Designing a minibinder for a Sulfurovum gamma-glutamylcyclotransferase family protein

The target surface covered here spans helices, a stretch of strand and neighbouring loops, mixing leucines and aromatic rings with polar and charged groups. It belongs to a gamma-glutamylcyclotransferase family protein from Sulfurovum sp. enrichment culture clone C5.

Target sequence: MQQIFVYGTLKRGFCNESYLKNTTFIDRAITVDKYPMILKYQAFPHLINVKGKGHHIKGEVYDIDDEVLLSLDLLEGYPEHYDRNYIDVKLANGVIKKVMVYFCNDCRDYKKYEMISEFKNWLDED

Starting binder, 63 residues: NKKEEEIIEFLKEVLSFAKDLLKKVEEAKKNGEDVIKLIKKVLRVLKRYFKNFKKFVKFKLKQ

Structure prediction before any mutation:
Amino acid sequence: MQQIFVYGTLKRGFCNESYLKNTTFIDRAITVDKYPMILKYQAFPHLINVKGKGHHIKGEVYDIDDEVLLSLDLLEGYPEHYDRNYIDVKLANGVIKKVMVYFCNDCRDYKKYEMISEFKNWLDED
Amino acid sequence: NKKEEEIIEFLKEVLSFAKDLLKKVEEAKKNGEDVIKLIKKVLRVLKRYFKNFKKFVKFKLKQ
Repeated sequence: MQQIFVYGTLKRGFCNESYLKNTTFIDRAITVDKYPMILKYQAFPHLINVKGKGHHIKGEVYDIDDEVLLSLDLLEGYPEHYDRNYIDVKLANGVIKKVMVYFCNDCRDYKKYEMISEFKNWLDED
Repeated sequence: NKKEEEIIEFLKEVLSFAKDLLKKVEEAKKNGEDVIKLIKKVLRVLKRYFKNFKKFVKFKLKQ
């Protein structure tokens, strides 16, 4: 079991939430450090591993097993399209935890996009 | 035109992702893993990507 921080379509109420349906939701969280996050194609938030740039990112923490991790790796295209690393997040109760997060490998052009702190947009179906 | 370029760019990313998923399936076969279970997971992921691509194209054509 390990804890993952999700900030995009895996969050509750978003299109990929079912990937986490049999996991334990831990809490809402915000990243301790700033990271760039951009929105591609009006649907795909991409987090960039450039600490100190962008915003503190709002998201959710879940407790997952290896089977769920494998499914997420397929969804995210790890390691080819996204990488995994550990970051510190502050839970809503104030506790700081080191958790796993996906970072986009192919988003070195992130500067041409508006940086966001929280993914709230979904294409007009919602 | 910029709308067309964005659509083509997104399609290229979907195809690149699909190609990498195929490589994972081929590696699983080489390693004697359960290929059928993996293919089912891969199909789920690809369906999500194509659904989102269709939504993006509809969004751009409305602009």

All structures and binding outcomes are computed rather than measured. Each mutant is made from, and compared with, the best design so far, called the incumbent. Edits always name binder residues. The starting design has no reliable placement on the target, so its contacts are unknown.

Problem. D20N+R44T+V45E removes a charge from each helix and adds an acid to helix 2. Is this mutant a stronger binder?

Solution. No, it is predicted to be weaker, and is dropped. Its placement is also uncertain, so no contact explains the loss.

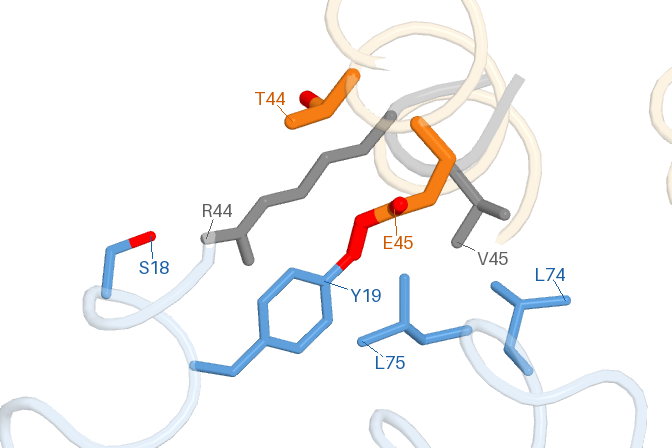
V45E and R44T beside target S18, Y19, L74 and L75, with old side chains gray, new ones orange and target residues blue. Only one of the repeated predictions is pictured each time, with dashes for its possible hydrogen bonds; the discussion ignores those that don't recur across predictions.

Problem. K55Y trades a helix 2 lysine for an aromatic ring. Is complex formation favoured or disfavoured?

Solution. Disfavoured, in the prediction. The binder still finds no definite position, leaving the cause unknown.

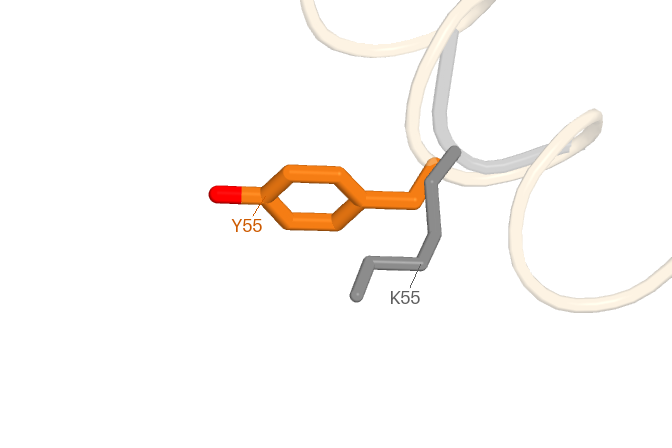
K55Y, with the old binder laid onto the new pose and no target residue near enough to draw.

Problem. L21I+V45Q+K51R reshapes a helix 1 leucine and, on helix 2, adds an amide and exchanges basic residues. How does it compare with the incumbent?

Solution. It is expected to bind worse. With no dependable pose, the three effects cannot be separated.

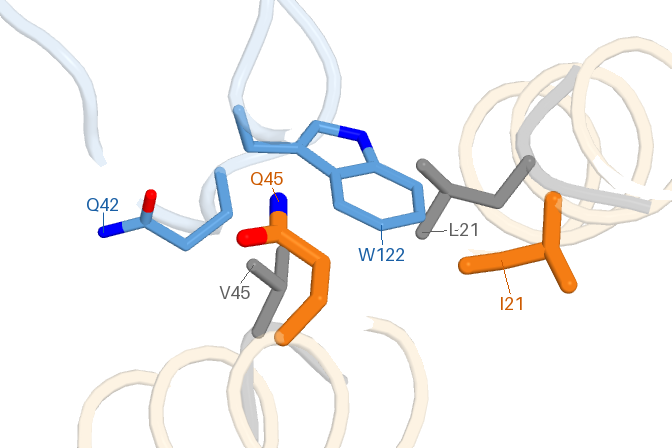
V45Q and L21I near target Q42 and W122, with the old binder overlaid on the new pose.

Problem. E9S+S16A+K24Y shortens two helix 1 side chains and makes a third aromatic. Should we worry about binding?

Solution. Yes, binding is predicted to worsen. The modelled complex is too uncertain to show why.

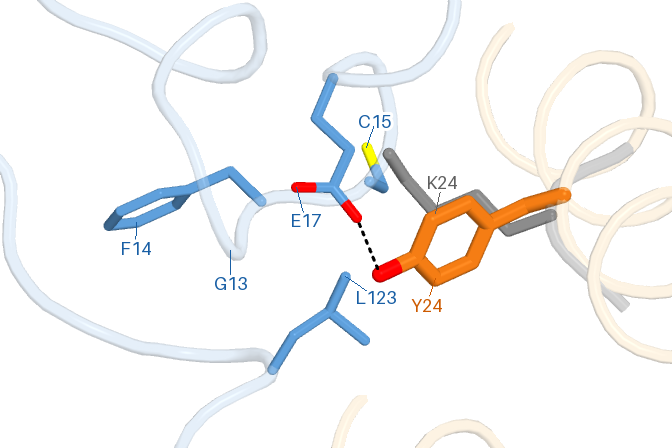
K24Y near target G13, F14, C15, E17 and L123, with the old binder overlaid on the new pose.

Problem. K51R alone keeps a positive charge on helix 2. What does it do to affinity?

Solution. It leaves predicted affinity about unchanged and the pose unresolved, so the incumbent stays. The earlier loss with L21I+V45Q+K51R therefore probably involves one or both of the other edits.

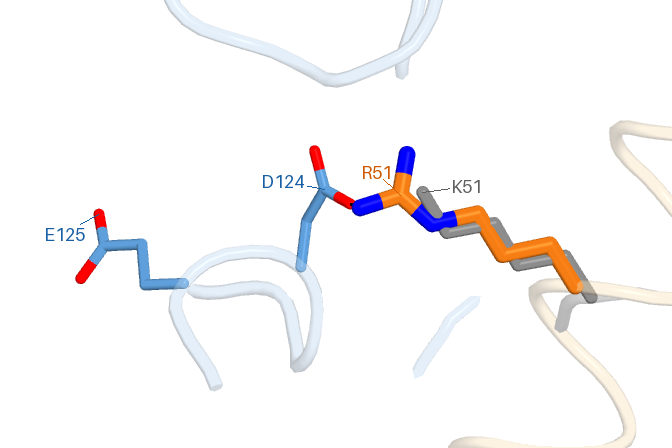
K51R beside target D124 and E125.

Problem. L21F+L38V+K55N enlarges a helix 1 leucine, shortens one on helix 2 and removes a charge there. Is this mutant a stronger binder?

Solution. No, it is computed to be weaker. No trustworthy contacts emerge to implicate any one edit.

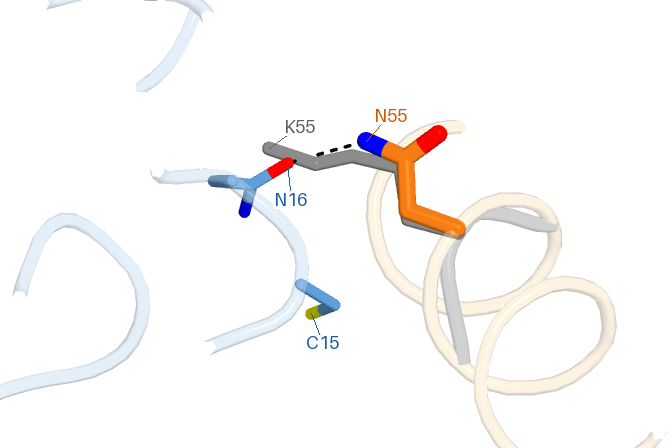
K55N near target C15 and N16, with the old binder overlaid on the new pose.

Problem. F10W enlarges an aromatic side chain on helix 1. Does this favour or disfavour complex formation?

Solution. The prediction disfavours it. Without a settled pose, we cannot tell whether bulk is responsible.

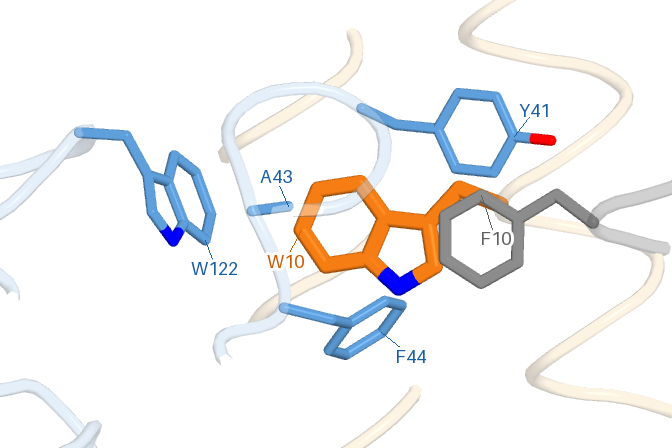
F10W beside target Y41, A43, F44 and W122.

Problem. L38A cuts a helix 2 side chain back to a methyl group. How does this mutant compare with the incumbent?

Solution. Its modelled binding is worse, and its position remains unclear. Both mutants that shorten L38 lose ground, hinting that its hydrophobic bulk is useful.

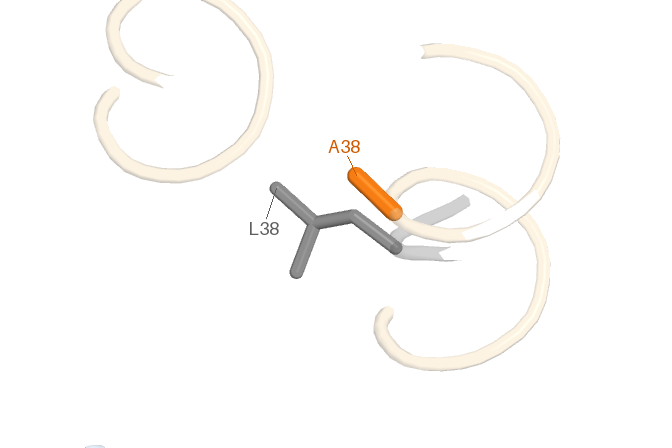
L38A, with the old binder overlaid on the new pose and no target residue close enough to show.

Problem. F10L+R44L+V45M removes a ring from helix 1 and makes helix 2 more hydrophobic. Is there reason to fear for binding?

Solution. Yes, it is expected to weaken, though the uncertain pose offers no explanation. The starting design remains the incumbent.

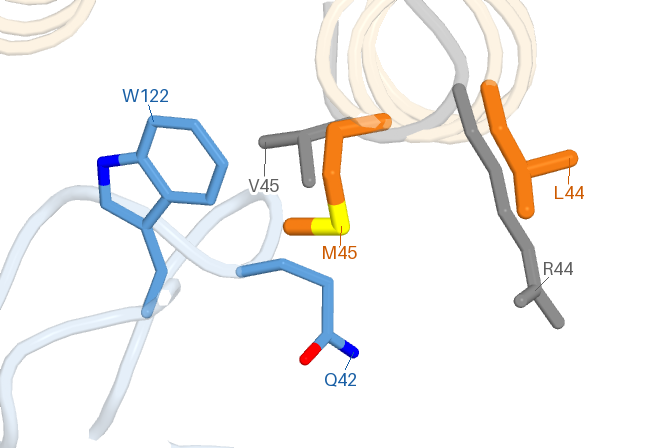
V45M and R44L near target Q42 and W122, with the old binder overlaid on the new pose.

Problem. R48Q replaces a helix 2 arginine with a shorter, neutral amide. What happens to affinity?

Solution. Predicted affinity rises greatly, and this mutant becomes the incumbent. The binder now has a well-defined pose, in which Q48 hydrogen-bonds to target N16 and the backbone of target C15 while resting against target N16 and Y19. An amide can both donate and accept hydrogen bonds, so it probably suits this polar spot better than a long, charged arginine.

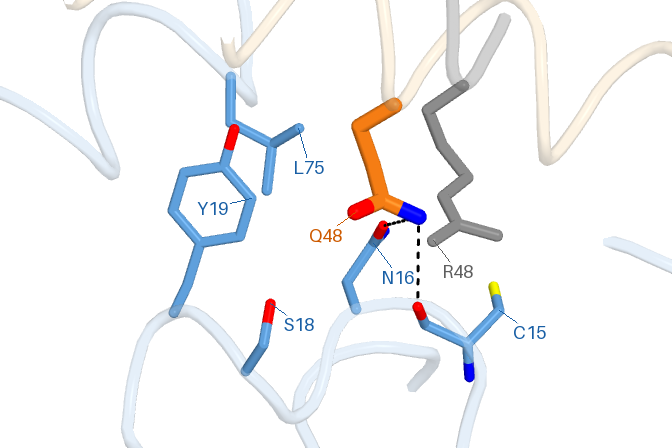
R48Q beside target C15, N16, S18, Y19 and L75.

Problem. F56Y adds a hydroxyl to a helix 2 ring nestled among target Y41, A43, F44 and W122. Is this mutant a stronger binder?

Solution. No, it is predicted to be weaker, so F56 stays. The tyrosine hydrogen-bonds to the backbone of target Y41 but leaves target F44. Binder D20 gains contact with target H81, while binder E13, F59 and K60 lose links to target K40, Q42 and Y41, respectively. Accommodating the hydroxyl seems to cost more than its bond returns.

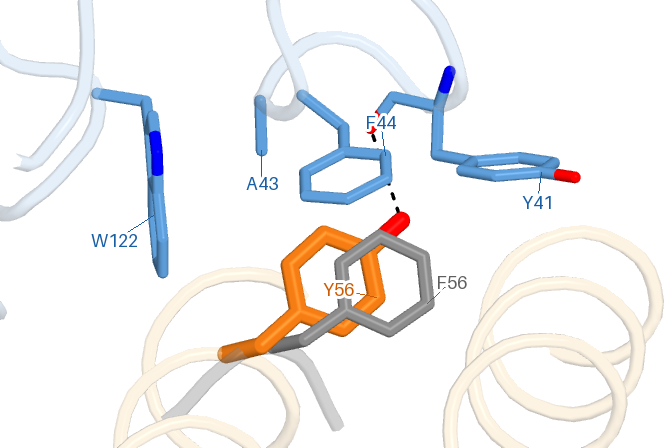
F56Y beside target Y41, A43, F44 and W122.

Problem. On helix 1, F17 touches target E76, G77 and H81, while L22 has no steady target partner. On helix 2, F59 touches target Q42, A43 and W122. Is complex formation favoured or disfavoured by F17M+L22I+F59W?

Solution. Favoured, by prediction, and all three edits are carried forward. M17 keeps target E76 and H81, I22 still makes no lasting contact, and W59 lies against target Q42 and L123. Binder N52 gains target W122, while binder Q48 stops packing against target N16 but keeps the hydrogen bond. The larger ring may fit this end of the site better, but no edit can be credited separately.

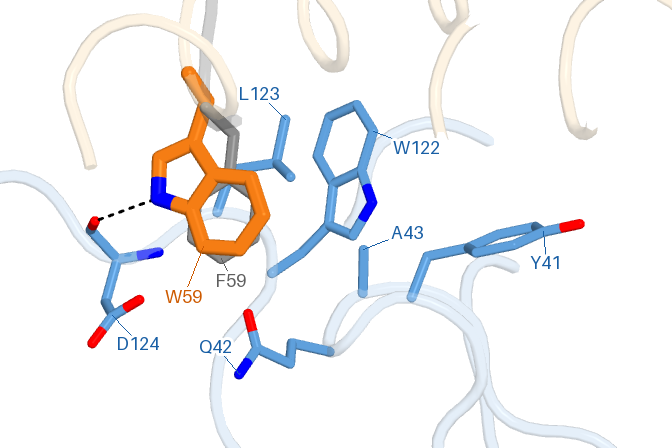
F59W beside target Y41, Q42, A43, W122, L123 and D124.

Problem. On helix 2, K37 and K41 form salt bridges with target E67. K41 also touches target L70 and L74 and hydrogen-bonds to target S71. Binder N52 touches target C15 and W122 and hydrogen-bonds to target N16. How does K37L+K41L+N52I compare with the incumbent?

Solution. It is predicted to bind far worse and is discarded. Binder L37 has no steady contact, L41 keeps only the target leucines, and I52 meets target C15 and F44. Binder E9, E13 and V45 also lose links to target Y41, K40 and Y19, respectively. Hydrocarbon side chains cannot supply salt bridges or hydrogen bonds, which likely explains the combined loss.

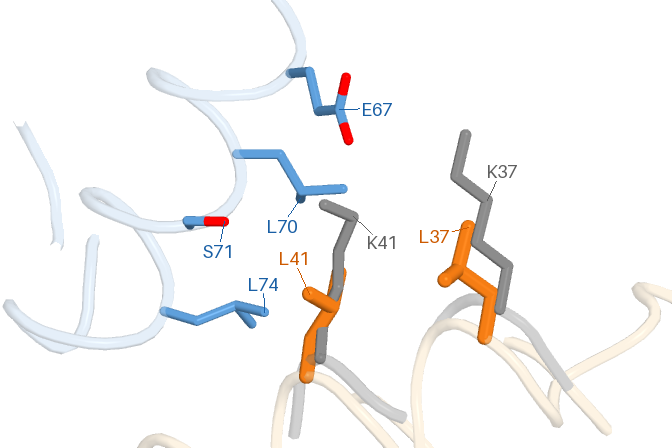
K41L and K37L beside target E67, L70, S71 and L74.

Problem. E13, on helix 1, forms a salt bridge with target K40 and both touches and hydrogen-bonds to target Y41. Should we worry that E13I might harm binding?

Solution. Yes, modelled binding worsens, so E13 stays. Isoleucine only grazes target Y41, and binder K55 loses target W122. The missing carboxylate, which served both polar partners, is the likely cause.

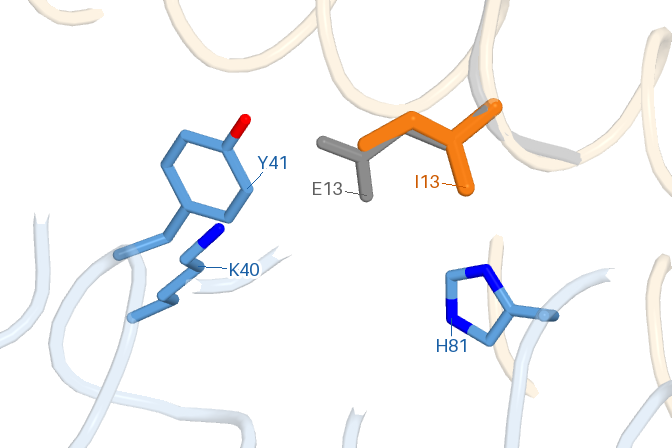
E13I beside target K40, Y41 and H81.

Problem. F10, on helix 1, touches target Y41 and F44. On helix 2, N52 engages target C15, N16 and W122, and F56 meets target Y41, A43 and F44. What does F10Y+N52I+F56Y do to affinity?

Solution. It lowers predicted affinity and is dropped. Both tyrosines keep their predecessors' partners, but I52 touches target C15 and F44 without bonding to N16. Binder E13, Q48 and K55 lose packing against target Y41, Y19 and W122, respectively. The lost hydrogen bond may matter, though F56Y is also unfavourable alone in an earlier incumbent.

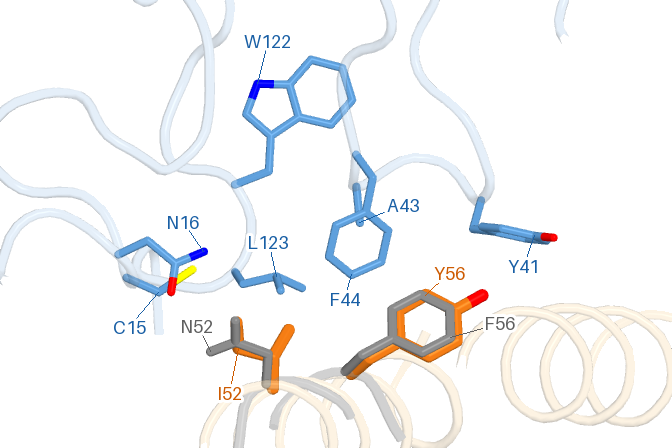
F56Y and N52I beside target C15, N16, Y41, A43, F44, W122 and L123.

Problem. K55A shortens a helix 2 lysine lying against target W122 and L123. Is this mutant a stronger binder?

Solution. No, it is expected to bind about as well, and the incumbent stays. A55 keeps only target L123, and binder N52 loses target W122. However, binder F56 gains W122, while binder W59 trades target L123 for A43 and hydrogen-bonds to the W122 backbone. These neighbours seem to compensate.

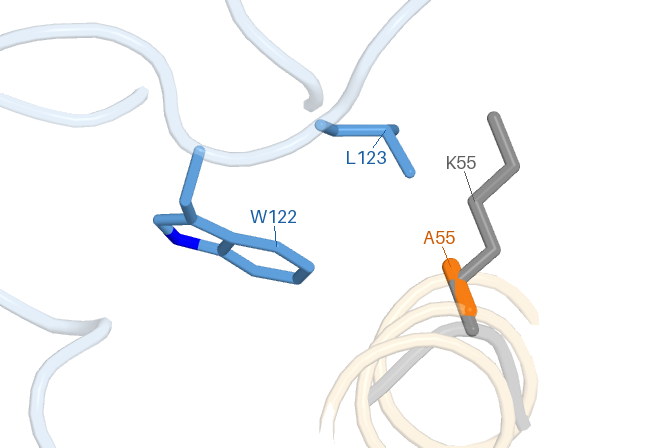
K55A beside target W122 and L123.

Problem. K41R changes the helix 2 lysine that engages target E67, L70, S71 and L74. Is complex formation favoured or disfavoured?

Solution. Neither; predicted formation is essentially unaffected, so K41 stays. Arginine keeps these partners and adds packing and a backbone hydrogen bond at target E67. Either long, positive side chain apparently suffices.

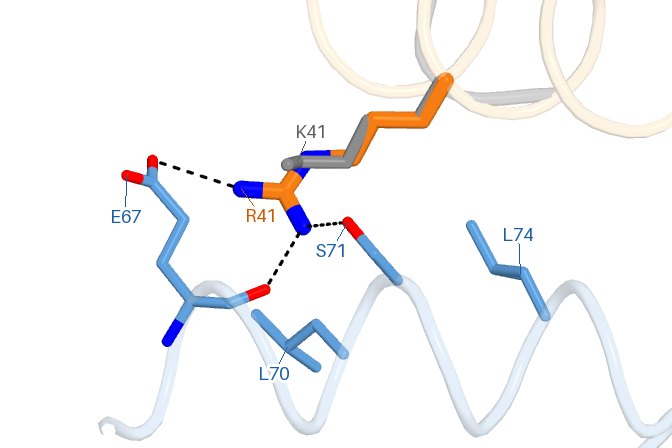
K41R beside target E67, L70, S71 and L74.

The best design overall carries F17M+L22I+R48Q+F59W. Its interface is confidently modelled, and it is predicted to bind far better than the start.

Final sequence: NKKEEEIIEFLKEVLSMAKDLIKKVEEAKKNGEDVIKLIKKVLRVLKQYFKNFKKFVKWKLKQ

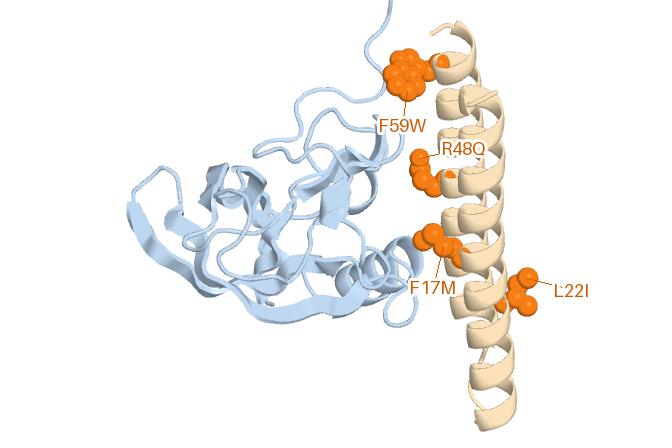
The whole final complex, with the target pale blue, the binder pale orange and side chains that differ from the start as orange spheres.

The predictions favour, most clearly, glutamine over arginine at binder position 48, facing target C15, N16 and Y19, with binder N52 supplying another amide nearby. They also favour complementary charges: an acid at binder position 13 for target K40, and basic residues at 37 and 41 for target E67, with lysine or arginine serving at 41. The case against hydrophobic residues at 37, 41 and 52 rests on combined edits.

Around these polar anchors, binder F10 and F56 cover target Y41 and F44, while binder L21, L38 and V45 gather around target L74. Binder M17, I22 and W59 are favoured as a set, and position 55 tolerates alanine. The predictions argue against adding a hydroxyl to binder F56, shortening binder L38, or exchanging paired charges and hydrogen-bonding groups for hydrophobic ones.